# Stepwise editing of a minibinder against tRNA 2-selenouridine synthase

The target is tRNA 2-selenouridine synthase from Pseudomonadota.

Target sequence: MKHLLATLDQRDDFDEIIDVRTPLEFADDHIPGAINAPVLSNEERAVVGTLYKQVSPFEASRVGAALVARNIAAHLDTTFADRRQGWRPLIYCWRGGTRSGSMTTMFNMIGWRARQLDGGYKAYRQATLAALERLPGALRYIVLVGPTGSGKTRLLNALARAGAQTLDLEQLASHRGSLLGAWAGVPQPSQKAFDTQLAQALHGFDRSVPVFVEAESRKIGAVALPAALLAAMHASPCVEVRSSREDRAAFLLQDYAQLFDDPGSLKAQLQRMVGLHSRERVVGWQALVDQGARVELARELIDRHYDPAYARSCHAHFAQLPQALRLDFRPNDVDVVEQARVLLARLESMDAGA

Starting binder sequence: MSAEELIKKIEKKFDKFIEQFYEAFESSDDKEFLREVLSDPEKEMEELLDELEEAADKSGNLADYVILEFLDEEMDDFFDKAWELIERKQ

The two are predicted to dock like this:
Amino acid sequence: MKHLLATLDQRDDFDEIIDVRTPLEFADDHIPGAINAPVLSNEERAVVGTLYKQVSPFEASRVGAALVARNIAAHLDTTFADRRQGWRPLIYCWRGGTRSGSMTTMFNMIGWRARQLDGGYKAYRQATLAALERLPGALRYIVLVGPTGSGKTRLLNALARAGAQTLDLEQLASHRGSLLGAWAGVPQPSQKAFDTQLAQALHGFDRSVPVFVEAESRKIGAVALPAALLAAMHASPCVEVRSSREDRAAFLLQDYAQLFDDPGSLKAQLQRMVGLHSRERVVGWQALVDQGARVELARELIDRHYDPAYARSCHAHFAQLPQALRLDFRPNDVDVVEQARVLLARLESMDAGA
Amino acid sequence: MSAEELIKKIEKKFDKFIEQFYEAFESSDDKEFLREVLSDPEKEMEELLDELEEAADKSGNLADYVILEFLDEEMDDFFDKAWELIERKQ
Repeated sequence: MKHLLATLDQRDDFDEIIDVRTPLEFADDHIPGAINAPVLSNEERAVVGTLYKQVSPFEASRVGAALVARNIAAHLDTTFADRRQGWRPLIYCWRGGTRSGSMTTMFNMIGWRARQLDGGYKAYRQATLAALERLPGALRYIVLVGPTGSGKTRLLNALARAGAQTLDLEQLASHRGSLLGAWAGVPQPSQKAFDTQLAQALHGFDRSVPVFVEAESRKIGAVALPAALLAAMHASPCVEVRSSREDRAAFLLQDYAQLFDDPGSLKAQLQRMVGLHSRERVVGWQALVDQGARVELARELIDRHYDPAYARSCHAHFAQLPQALRLDFRPNDVDVVEQARVLLARLESMDAGA
Repeated sequence: MSAEELIKKIEKKFDKFIEQFYEAFESSDDKEFLREVLSDPEKEMEELLDELEEAADKSGNLADYVILEFLDEEMDDFFDKAWELIERKQ
């Protein structure tokens, strides 16, 4: 019923957001804070789809309606059995169709003040994409730039602990942003889920205070940054993070410890570098793995792989890199938060004196 | 236009856009051109889905809603895949 609709901007009027889509749809992406109460299981959705394609739309609708009705009843007995009379759910499915409409109607007949989200998940997705076009330009950034092993991620975390606004793109992407950078046992989110989390983070920032962010390429593993965010970062002030060669090697060994503790996996990852580097060089690195020569390997990777890649890519994109504040950072020391506070004080004095 | 007529129109246009995309994708490395090839079709298909939803609302026919949901999913899967293909192109 159309009078039982609510919009996205009314979501704070509700106690819970209920996603009635299948578990697979929910896992791909969902409105933040929603709980999943499927009215069709993954298997049941597949059955209905088969009927639609191979039998008829009428048969799909008849069988689907029976399944939805049964599953709503089961949710009343289990998922929602303890909800109080004053409970106000906002219910959605893919496009605001009959799945969420059916549950909304039933809940109002019971006496809950349920509403259906107008346009469903799809309207939310469209709002997310629109936000990712507009929000990046409304914020001020300070971009941390530096070669692999300089400790940019540790500095970003230290800045957050010091009270600065930070955008941790690698955390949102579940990826370190380099060839060896996949997190062990942690899959990346879908592009939709990454976009949702990024938009939520951008909405949360105070526009009067800068947002610190690590320099990133267009892609972080399998997910892509919005063009508007990348453009804003490329145009923003930079801090160039510098660390000694020794600190960089130690940091790399520490940060990638799981990879270095698994020689077979490390050698397989190095094999992927054939083509970027000569076969002889890759074999030499693999021999260092076999010898347990971790420090030598880290230095070789810094000198032959990471620093040349950094030199080729970074200065061409970040317009303010030539004017960057240089920070001699000691990522392995216990005082990283104090080093972040010193940076913040330096940046504040530069603004005041400019 | 009836729901039945809209469904046939959507299916025909969608099949044509799929063919056009893969022809352009195989013949060009220009990402900006490929993005333009997808942009107008995606907008047009969304508008047609909106018309189908209005027709289904008017009819009250559950089968029309079932068709709408499956067409919407198929189109979303295609456009998501197509955008991914463009962004991963050498």

All structures and binding outcomes described here are computed predictions, and none comes from an experimental measurement.

## Step 1. Glu69Gln

Glu69Gln, when placed in helix 3 of the starting binder, shifts predicted binding unfavorably. Binder Glu69 forms salt bridges with target Arg45 and Arg99. Glutamine, similar in size but uncharged, instead hydrogen-bonds to target Glu25 and rests against target Trp94. The likely cost is the removal of negative charge from an arginine-rich part of the target. The starting sequence remains the working design.

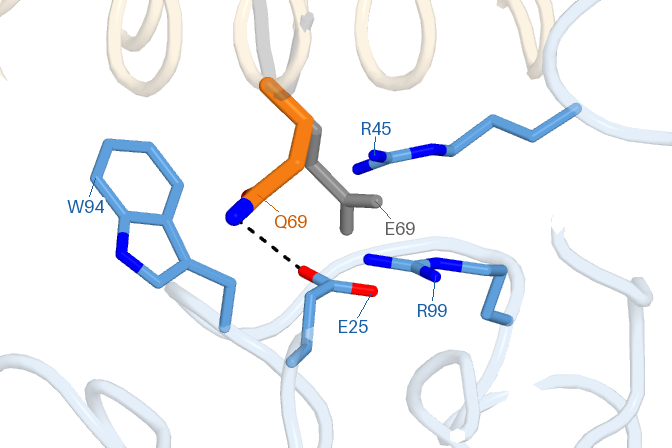
Glu69Gln near target Glu25, Arg45, Trp94 and Arg99, with the old binder overlaid on the new pose (old side chain gray, new side chain orange, target residues blue). The close-ups each come from a single predicted structure, whose polar contacts are dashed; a bond that most other predictions lack is treated as absent in the text.

## Step 2. Ala63Arg, Leu71Trp and Glu73Phe

Following Ala63Arg, Leu71Trp and Glu73Phe, all in helix 3, the complex is predicted to be less stable. Beforehand, binder Ala63 lies against target Pro57, binder Leu71 grazes target Tyr52, and binder Glu73 forms a salt bridge with target Arg45. The variant cannot be placed reliably on the target, so its contacts are unknown. Added bulk or lost negative charge could be responsible, but no single edit can be blamed. None is kept.

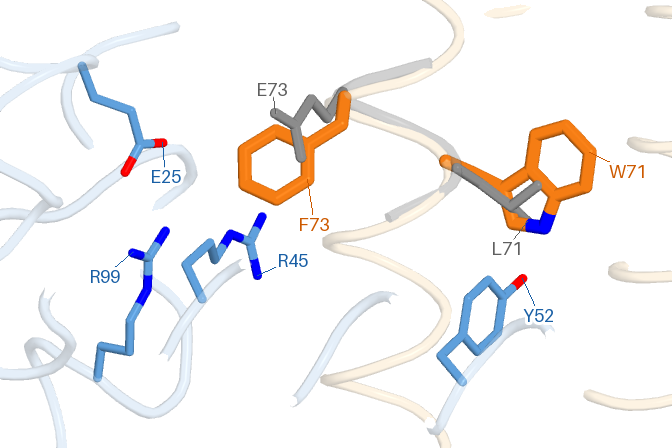
Glu73Phe and Leu71Trp, overlaid on the earlier design's pose, with target Glu25, Arg45, Tyr52 and Arg99.

## Step 3. Asp50Trp, Asp57Tyr and Leu71Met

The computed binding call for Asp50Trp and Asp57Tyr in helix 2, together with Leu71Met in helix 3, is essentially no change. Binder Trp50 exchanges the aspartate's salt bridge to target Arg95 for packing against target Arg95, Gly119, Lys122, Ala123 and Gln126. Binder Glu53 also loses its bridge to that arginine. Binder Tyr57 newly reaches target Met1 and Lys2 and hydrogen-bonds to their backbone, while binder Met71, like the leucine, only skims target Tyr52. The added packing may simply offset the lost charge pairs. The edits are not carried forward.

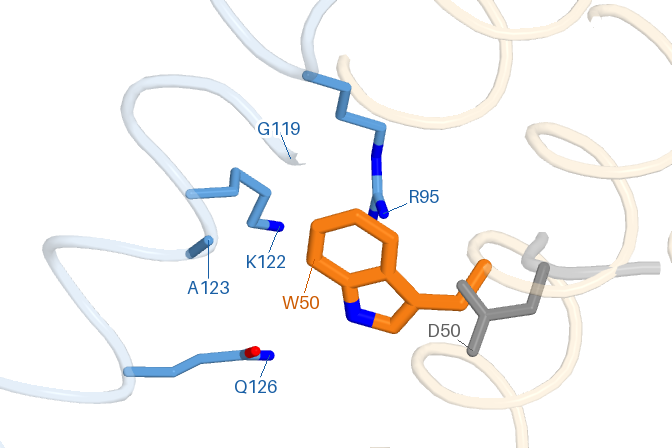
Asp50Trp with target Arg95, Gly119, Lys122, Ala123 and Gln126.

## Step 4. Asp57Thr

Asp57Thr, when placed in helix 2 of the working design, leaves predicted binding about where it was. Neither aspartate nor threonine makes a persistent contact with the target, which probably explains why this charge is dispensable. The working design keeps Asp57.

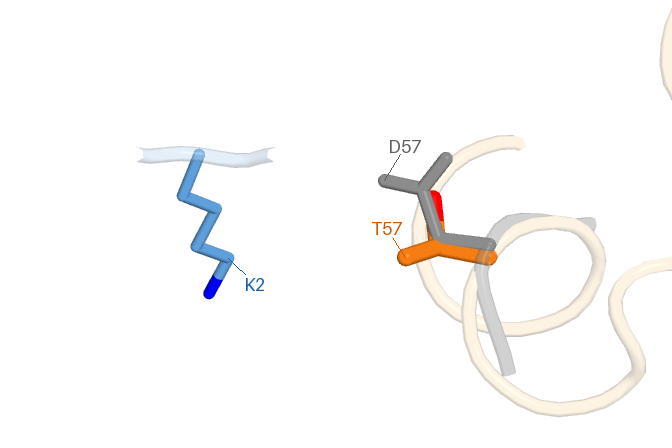
Asp57Thr with target Lys2.

## Step 5. Leu62Phe

Following Leu62Phe, at the start of helix 3, the modelled complex is more stable. The leucine contacts target Ser61 and Thr98. Phenylalanine keeps these partners and extends to target Gly64, Ala65 and Val68, and a backbone hydrogen bond to target Ser61 appears. The larger ring seems to fill this mostly nonpolar patch more completely.

The binder also shifts on the target. Its helix 1 residues Glu4, Ile7 and Glu11 now engage target Pro57, Tyr52 and Lys53, respectively, while the losses include the salt bridge from binder Glu46 to target Arg95. Some of the benefit may therefore come from the new pose. Leu62Phe enters the working design.

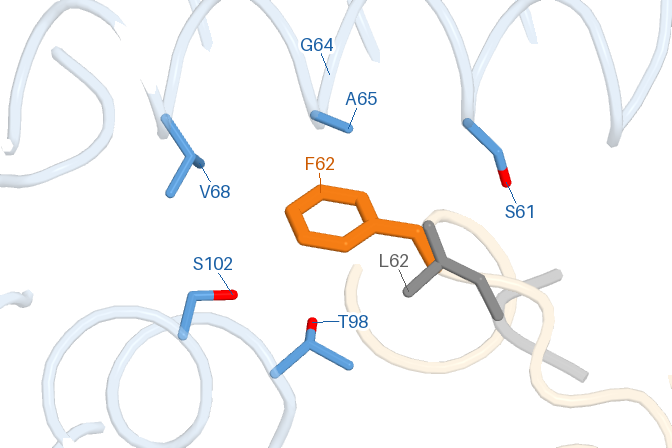
Leu62Phe with target Ser61, Gly64, Ala65, Val68, Thr98 and Ser102.

## Step 6. Ala63Ser and Val66Ala

The predicted binding call for Ala63Ser with Val66Ala, both in helix 3, is a large loss. In the working design, Ala63 nestles against target Tyr52, Ala60 and Ser61, and binder Val66 meets target Val48. After the edits, binder Ser63 only brushes target Ser61, and binder Ala66 has marginal contact with target Ser61 and Thr98. The pose moves, and binder Glu4 and Ile7 lose their packing. Close nonpolar contact here appears to seat the binder, although the effects of the edits cannot be separated. Both are discarded.

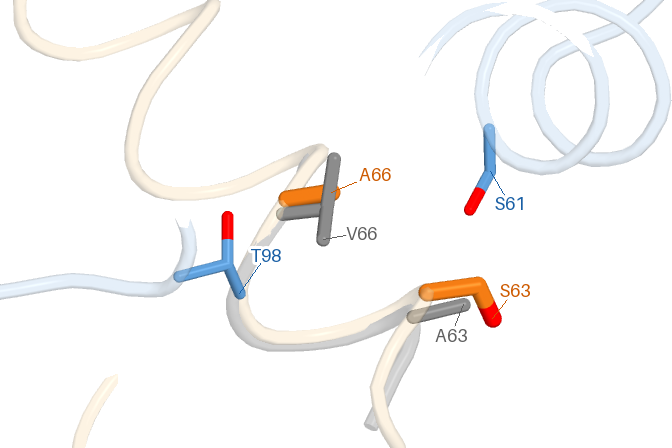
Ala63Ser and Val66Ala with target Ser61 and Thr98, the old binder overlaid on the new pose.

## Step 7. Phe62Tyr and Glu84Asp

Placed at opposite ends of helix 3, Phe62Tyr and Glu84Asp shift computed binding unfavorably. Binder Tyr62 retains most of the phenylalanine's contacts but loses target Ala65. Binder Glu84 pairs with target Arg218 and Lys219, whereas the shorter aspartate reaches only the arginine. Binder Glu69 also loses its hydrogen bonds to the backbone of target Trp94 and Arg95. A hydroxyl in a nonpolar site, a shortened acid, or both could account for the result. Neither edit is retained.

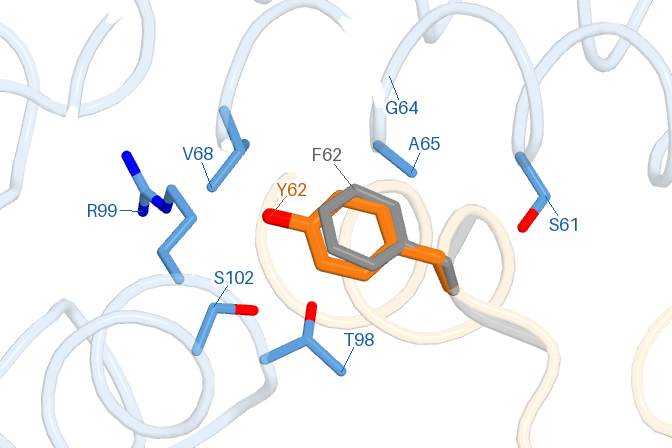
Phe62Tyr with target Ser61, Gly64, Ala65, Val68, Thr98, Arg99 and Ser102.

## Step 8. Glu87Tyr

Following Glu87Tyr, near the end of helix 3, the complex is predicted to be about equally stable. The glutamate scarcely reaches target Arg218, while the tyrosine lies against it. Elsewhere, binder Glu73 gains a salt bridge with target Arg99, and binder Glu69 loses its hydrogen bond to the backbone of target Trp94. Aromatic rings often sit well against arginine, but these exchanges seem to bring no net benefit. The working design is unchanged.

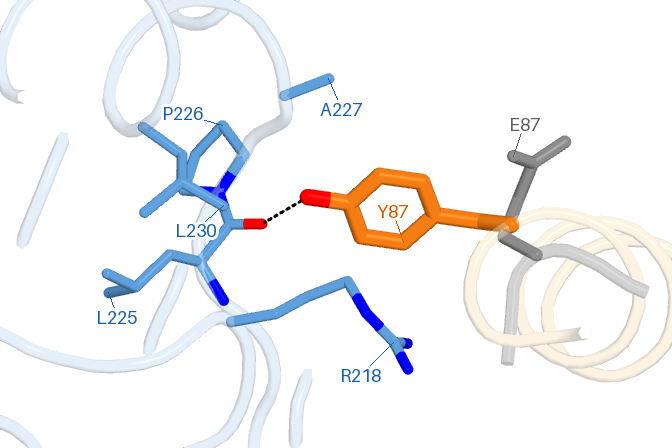
Glu87Tyr with target Arg218, Leu225, Pro226, Ala227 and Leu230.

## Step 9. Ile67Met

The modelled binding call for Ile67Met in helix 3 is no appreciable change. The isoleucine leans on target Tyr52, and the longer methionine keeps that contact while also reaching target Lys53. Either hydrophobic side chain appears adequate beside the tyrosine ring. The working design keeps Ile67.

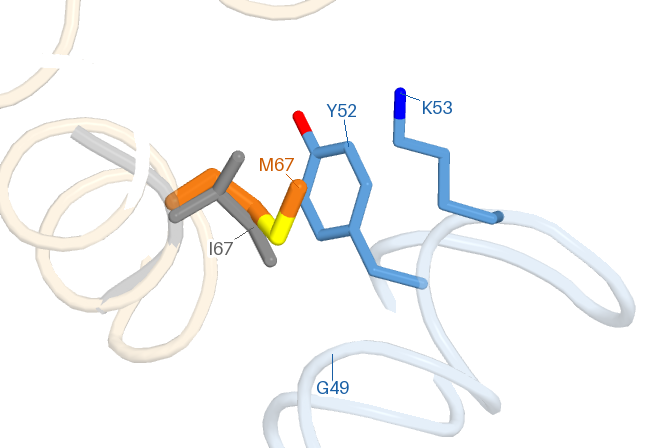
Ile67Met with target Gly49, Tyr52 and Lys53.

## Step 10. Phe62His

Phe62His, when placed in the working design, causes a large unfavorable shift in predicted binding. The histidine still contacts target Ala65, Val68 and Thr98 and adds target Arg99, but it loses target Ser61 and Gly64. Binder Glu69 gives up its hydrogen bonds to the target backbone and sits near the like charge of target Glu25. A ring alone is apparently insufficient at binder position 62, and the smaller, more polar imidazole probably suits the nonpolar patch poorly. Phenylalanine stays.

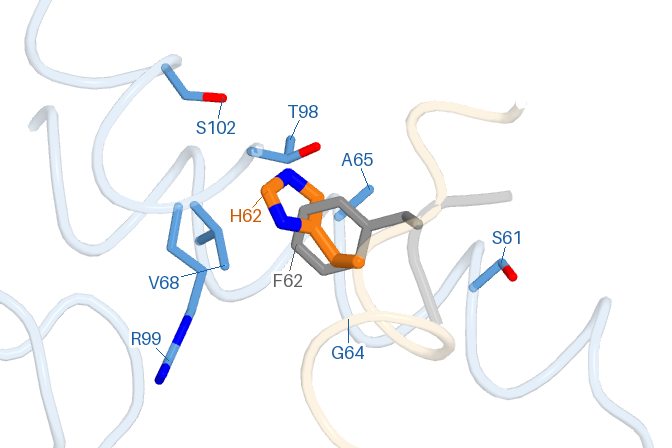
Phe62His with target Ser61, Gly64, Ala65, Val68, Thr98, Arg99 and Ser102.

## Step 11. Glu4His and Lys8Met

Following Glu4His and Lys8Met in helix 1, the computed complex is more stable. Binder Glu4 touches only target Pro57, whereas the histidine also lies against target Tyr52. Binder position 8 has no lasting target contact as either lysine or methionine. In helix 3, binder Ile67 gains target Val48 and binder Phe70 gains target Arg99, although the salt bridge from binder Glu46 to target Lys122 is among the contacts lost. The histidine's added packing is a plausible cause, as is removing a positive charge from a binder that faces a basic surface. Neither edit is tested alone, and both enter the working design.

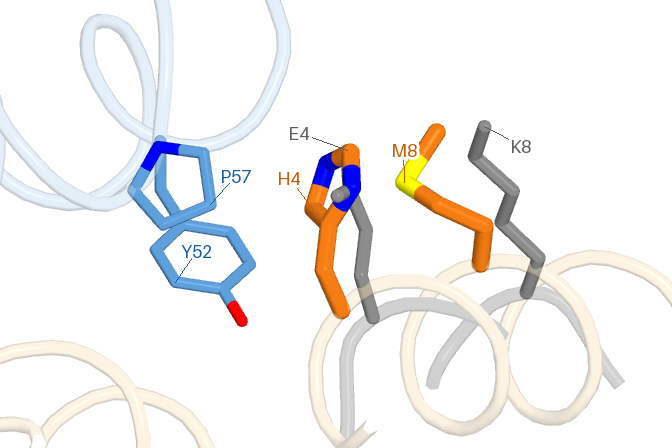
Glu4His and Lys8Met with target Tyr52 and Pro57.

## Step 12. Phe62His and Glu73Arg

The predicted binding call for Phe62His with Glu73Arg, both in helix 3, is a large loss. Binder His62 hydrogen-bonds to target Thr98 and Ser102 but again lacks the phenylalanine's contacts with target Ser61 and Gly64. Binder Arg73 stays against target Glu25 and Trp94, yet places a positive charge beside target Arg45, where the glutamate forms a salt bridge. That repulsion may contribute, but Phe62His alone is already very costly in step 10, so the arginine's share is unknown. Both edits are dropped.

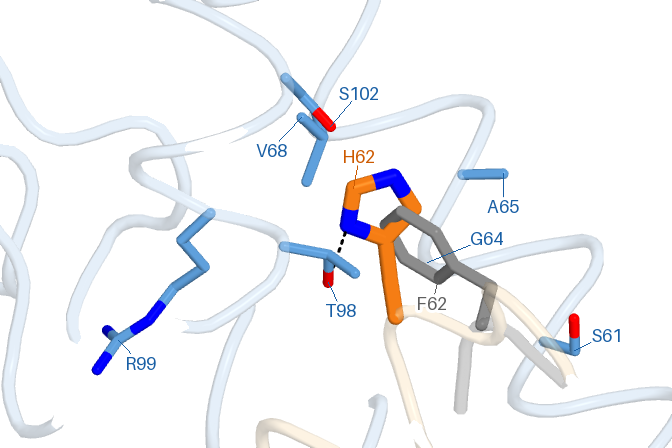
Phe62His in this variant, with target Ser61, Gly64, Ala65, Val68, Thr98, Arg99 and Ser102.

## Step 13. Glu69Asp

Glu69Asp, when placed in helix 3, leaves modelled binding roughly where it was. Binder Glu69 lies along target Cys93, Trp94 and Arg95, hydrogen-bonds to the backbone there and pairs with target Arg99. Aspartate keeps only the packing against the tryptophan, while binder Leu68 gains contact with target Arg95. The contacts alone do not explain this tolerance. Comparison with step 1 suggests that negative charge in this region matters more than a particular salt bridge. The working design retains Glu69.

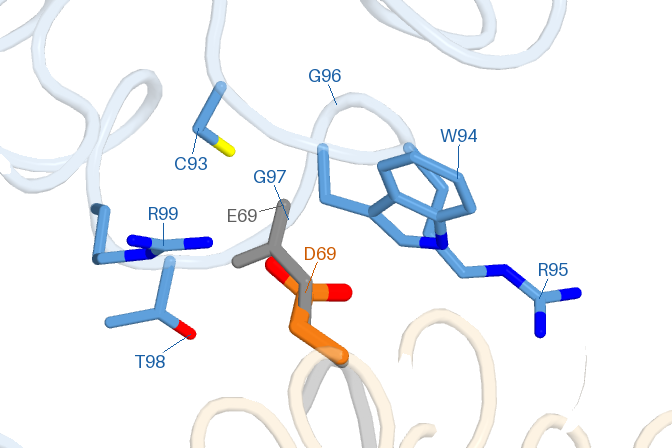
Glu69Asp with the target segment from Cys93 to Arg99.

## Step 14. Asn61Gln

Following Asn61Gln, in the binder loop before helix 3, the predicted complex is about as stable as before. Both amides hydrogen-bond to target Ser61, and binder Phe62 regains its backbone hydrogen bond to that serine. The loop seems to accommodate the extra methylene without cost or benefit. The edit is not adopted.

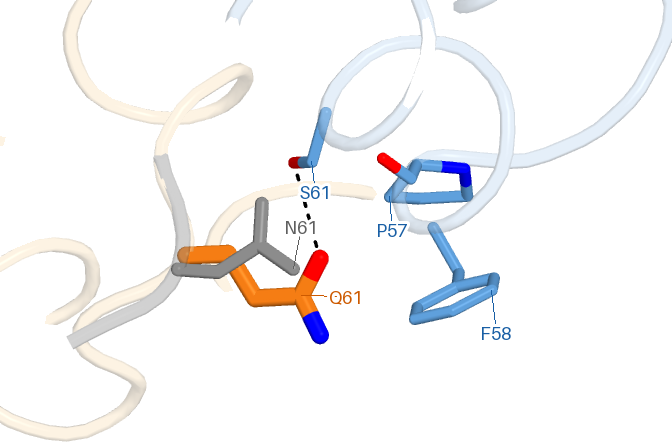
Asn61Gln with target Pro57, Phe58 and Ser61.

## Step 15. Leu68Phe

The computed binding call for Leu68Phe in helix 3 is a gain. The leucine makes only glancing contact with target Arg95, whereas phenylalanine settles against it. Nearby, binder Tyr65 gains target Gly97, and binder Glu69 trades a hydrogen bond to the backbone of target Trp94 for one to that of target Gly96. The broad aromatic face probably suits the arginine's long chain and flat guanidinium group. Leu68Phe joins the working design.

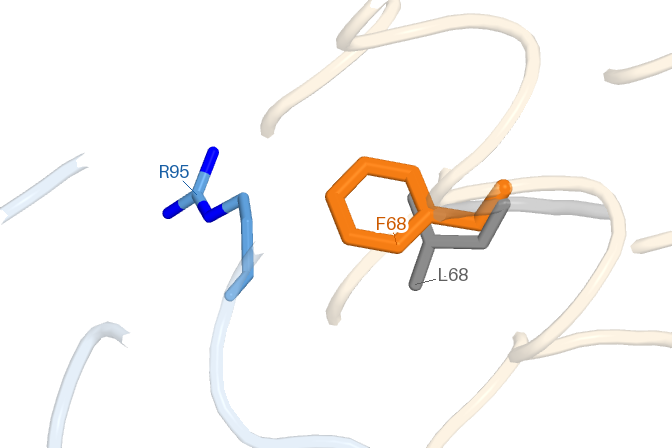
Leu68Phe with target Arg95.

## Step 16. Asp80Glu, Glu87Tyr and Arg88Leu

Asp80Glu, Glu87Tyr and Arg88Leu, when placed together in the C-terminal part of helix 3, shift predicted binding favorably. Neither Asp80 nor Glu87 of the binder has a stable target partner beforehand. Binder Glu80 now forms a salt bridge with target Arg125. Binder Tyr87 lies against target Arg218, Ala224 and Ala227, with hydrogen bonds to target Arg218 and the backbone of target Leu225. Binder Leu88 gives up the arginine's hydrogen bond to the backbone of target Ala222, but removes a like charge beside target Lys219 and contacts target Arg218, Lys219 and Ala224.

Better charge matching and broader packing are both plausible causes. Glu87Tyr alone makes little difference in step 8, which points toward the other edits or the combination, though the surrounding sequence has since changed. All three are kept.

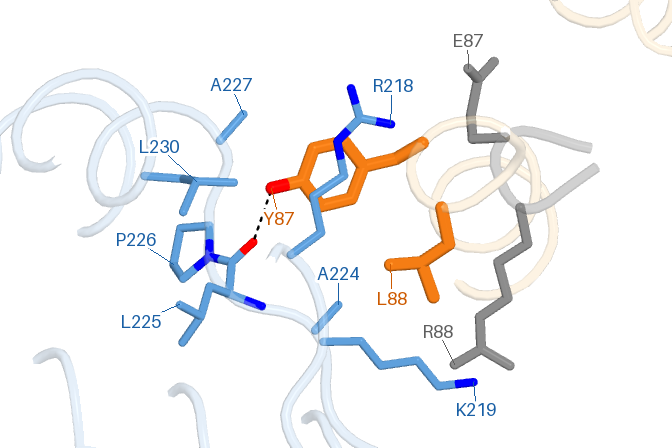
Arg88Leu and Glu87Tyr with target Arg218, Lys219, Ala224, Leu225, Pro226, Ala227 and Leu230.

## The final design and what the predictions favor

The best design is the product of step 16, and its predicted binding is far better than that of the starting binder. It carries Glu4His, Lys8Met, Leu62Phe, Leu68Phe, Asp80Glu, Glu87Tyr and Arg88Leu, and its interface is modelled with confidence.

Final binder sequence: MSAHELIMKIEKKFDKFIEQFYEAFESSDDKEFLREVLSDPEKEMEELLDELEEAADKSGNFADYVIFEFLDEEMDDFFEKAWELIYLKQ

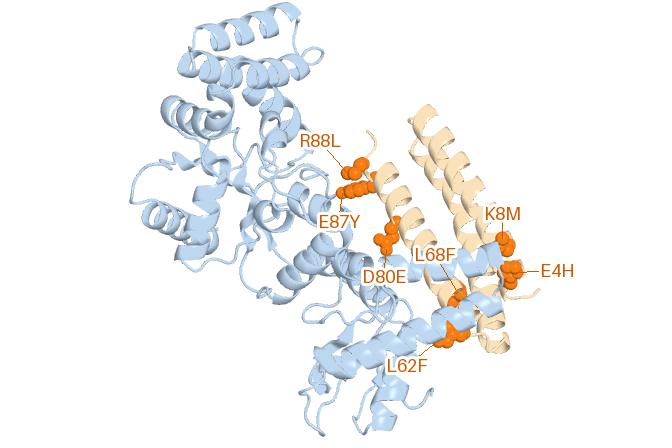
The whole final complex, with the target pale blue, the binder pale orange and side chains that differ from the start shown as orange spheres.

The predictions favor a binder whose helix 3 begins with a close nonpolar fit. The clearest preference is for phenylalanine at binder position 62, against target Gly64, Ala65 and Val68. Binder Ala63 and Val66 are favored as a pair, and either isoleucine or methionine serves at position 67. Binder His4 and Ile7 add packing against target Tyr52 from helix 1.

Further along helix 3, the predictions favor acids and aromatic rings facing the target's basic residues. Binder position 68 prefers phenylalanine to leucine against target Arg95, and position 69 accepts either acid. Binder Asp72 pairs with target Arg95 and Lys122, and binder Glu73 with target Arg45, although neither is tested alone. Near the binder's C terminus, Glu80, Tyr87 and Leu88 are favored as a group.

The predictions argue against histidine at binder position 62 and against neutralizing position 69. On the evidence of combined edits only, they also discourage tyrosine at 62, polar or bulky residues at 63, a smaller residue at 66 and loss of the acid at 73. Extra contacts alone do not ensure a predicted gain, particularly where they displace salt bridges.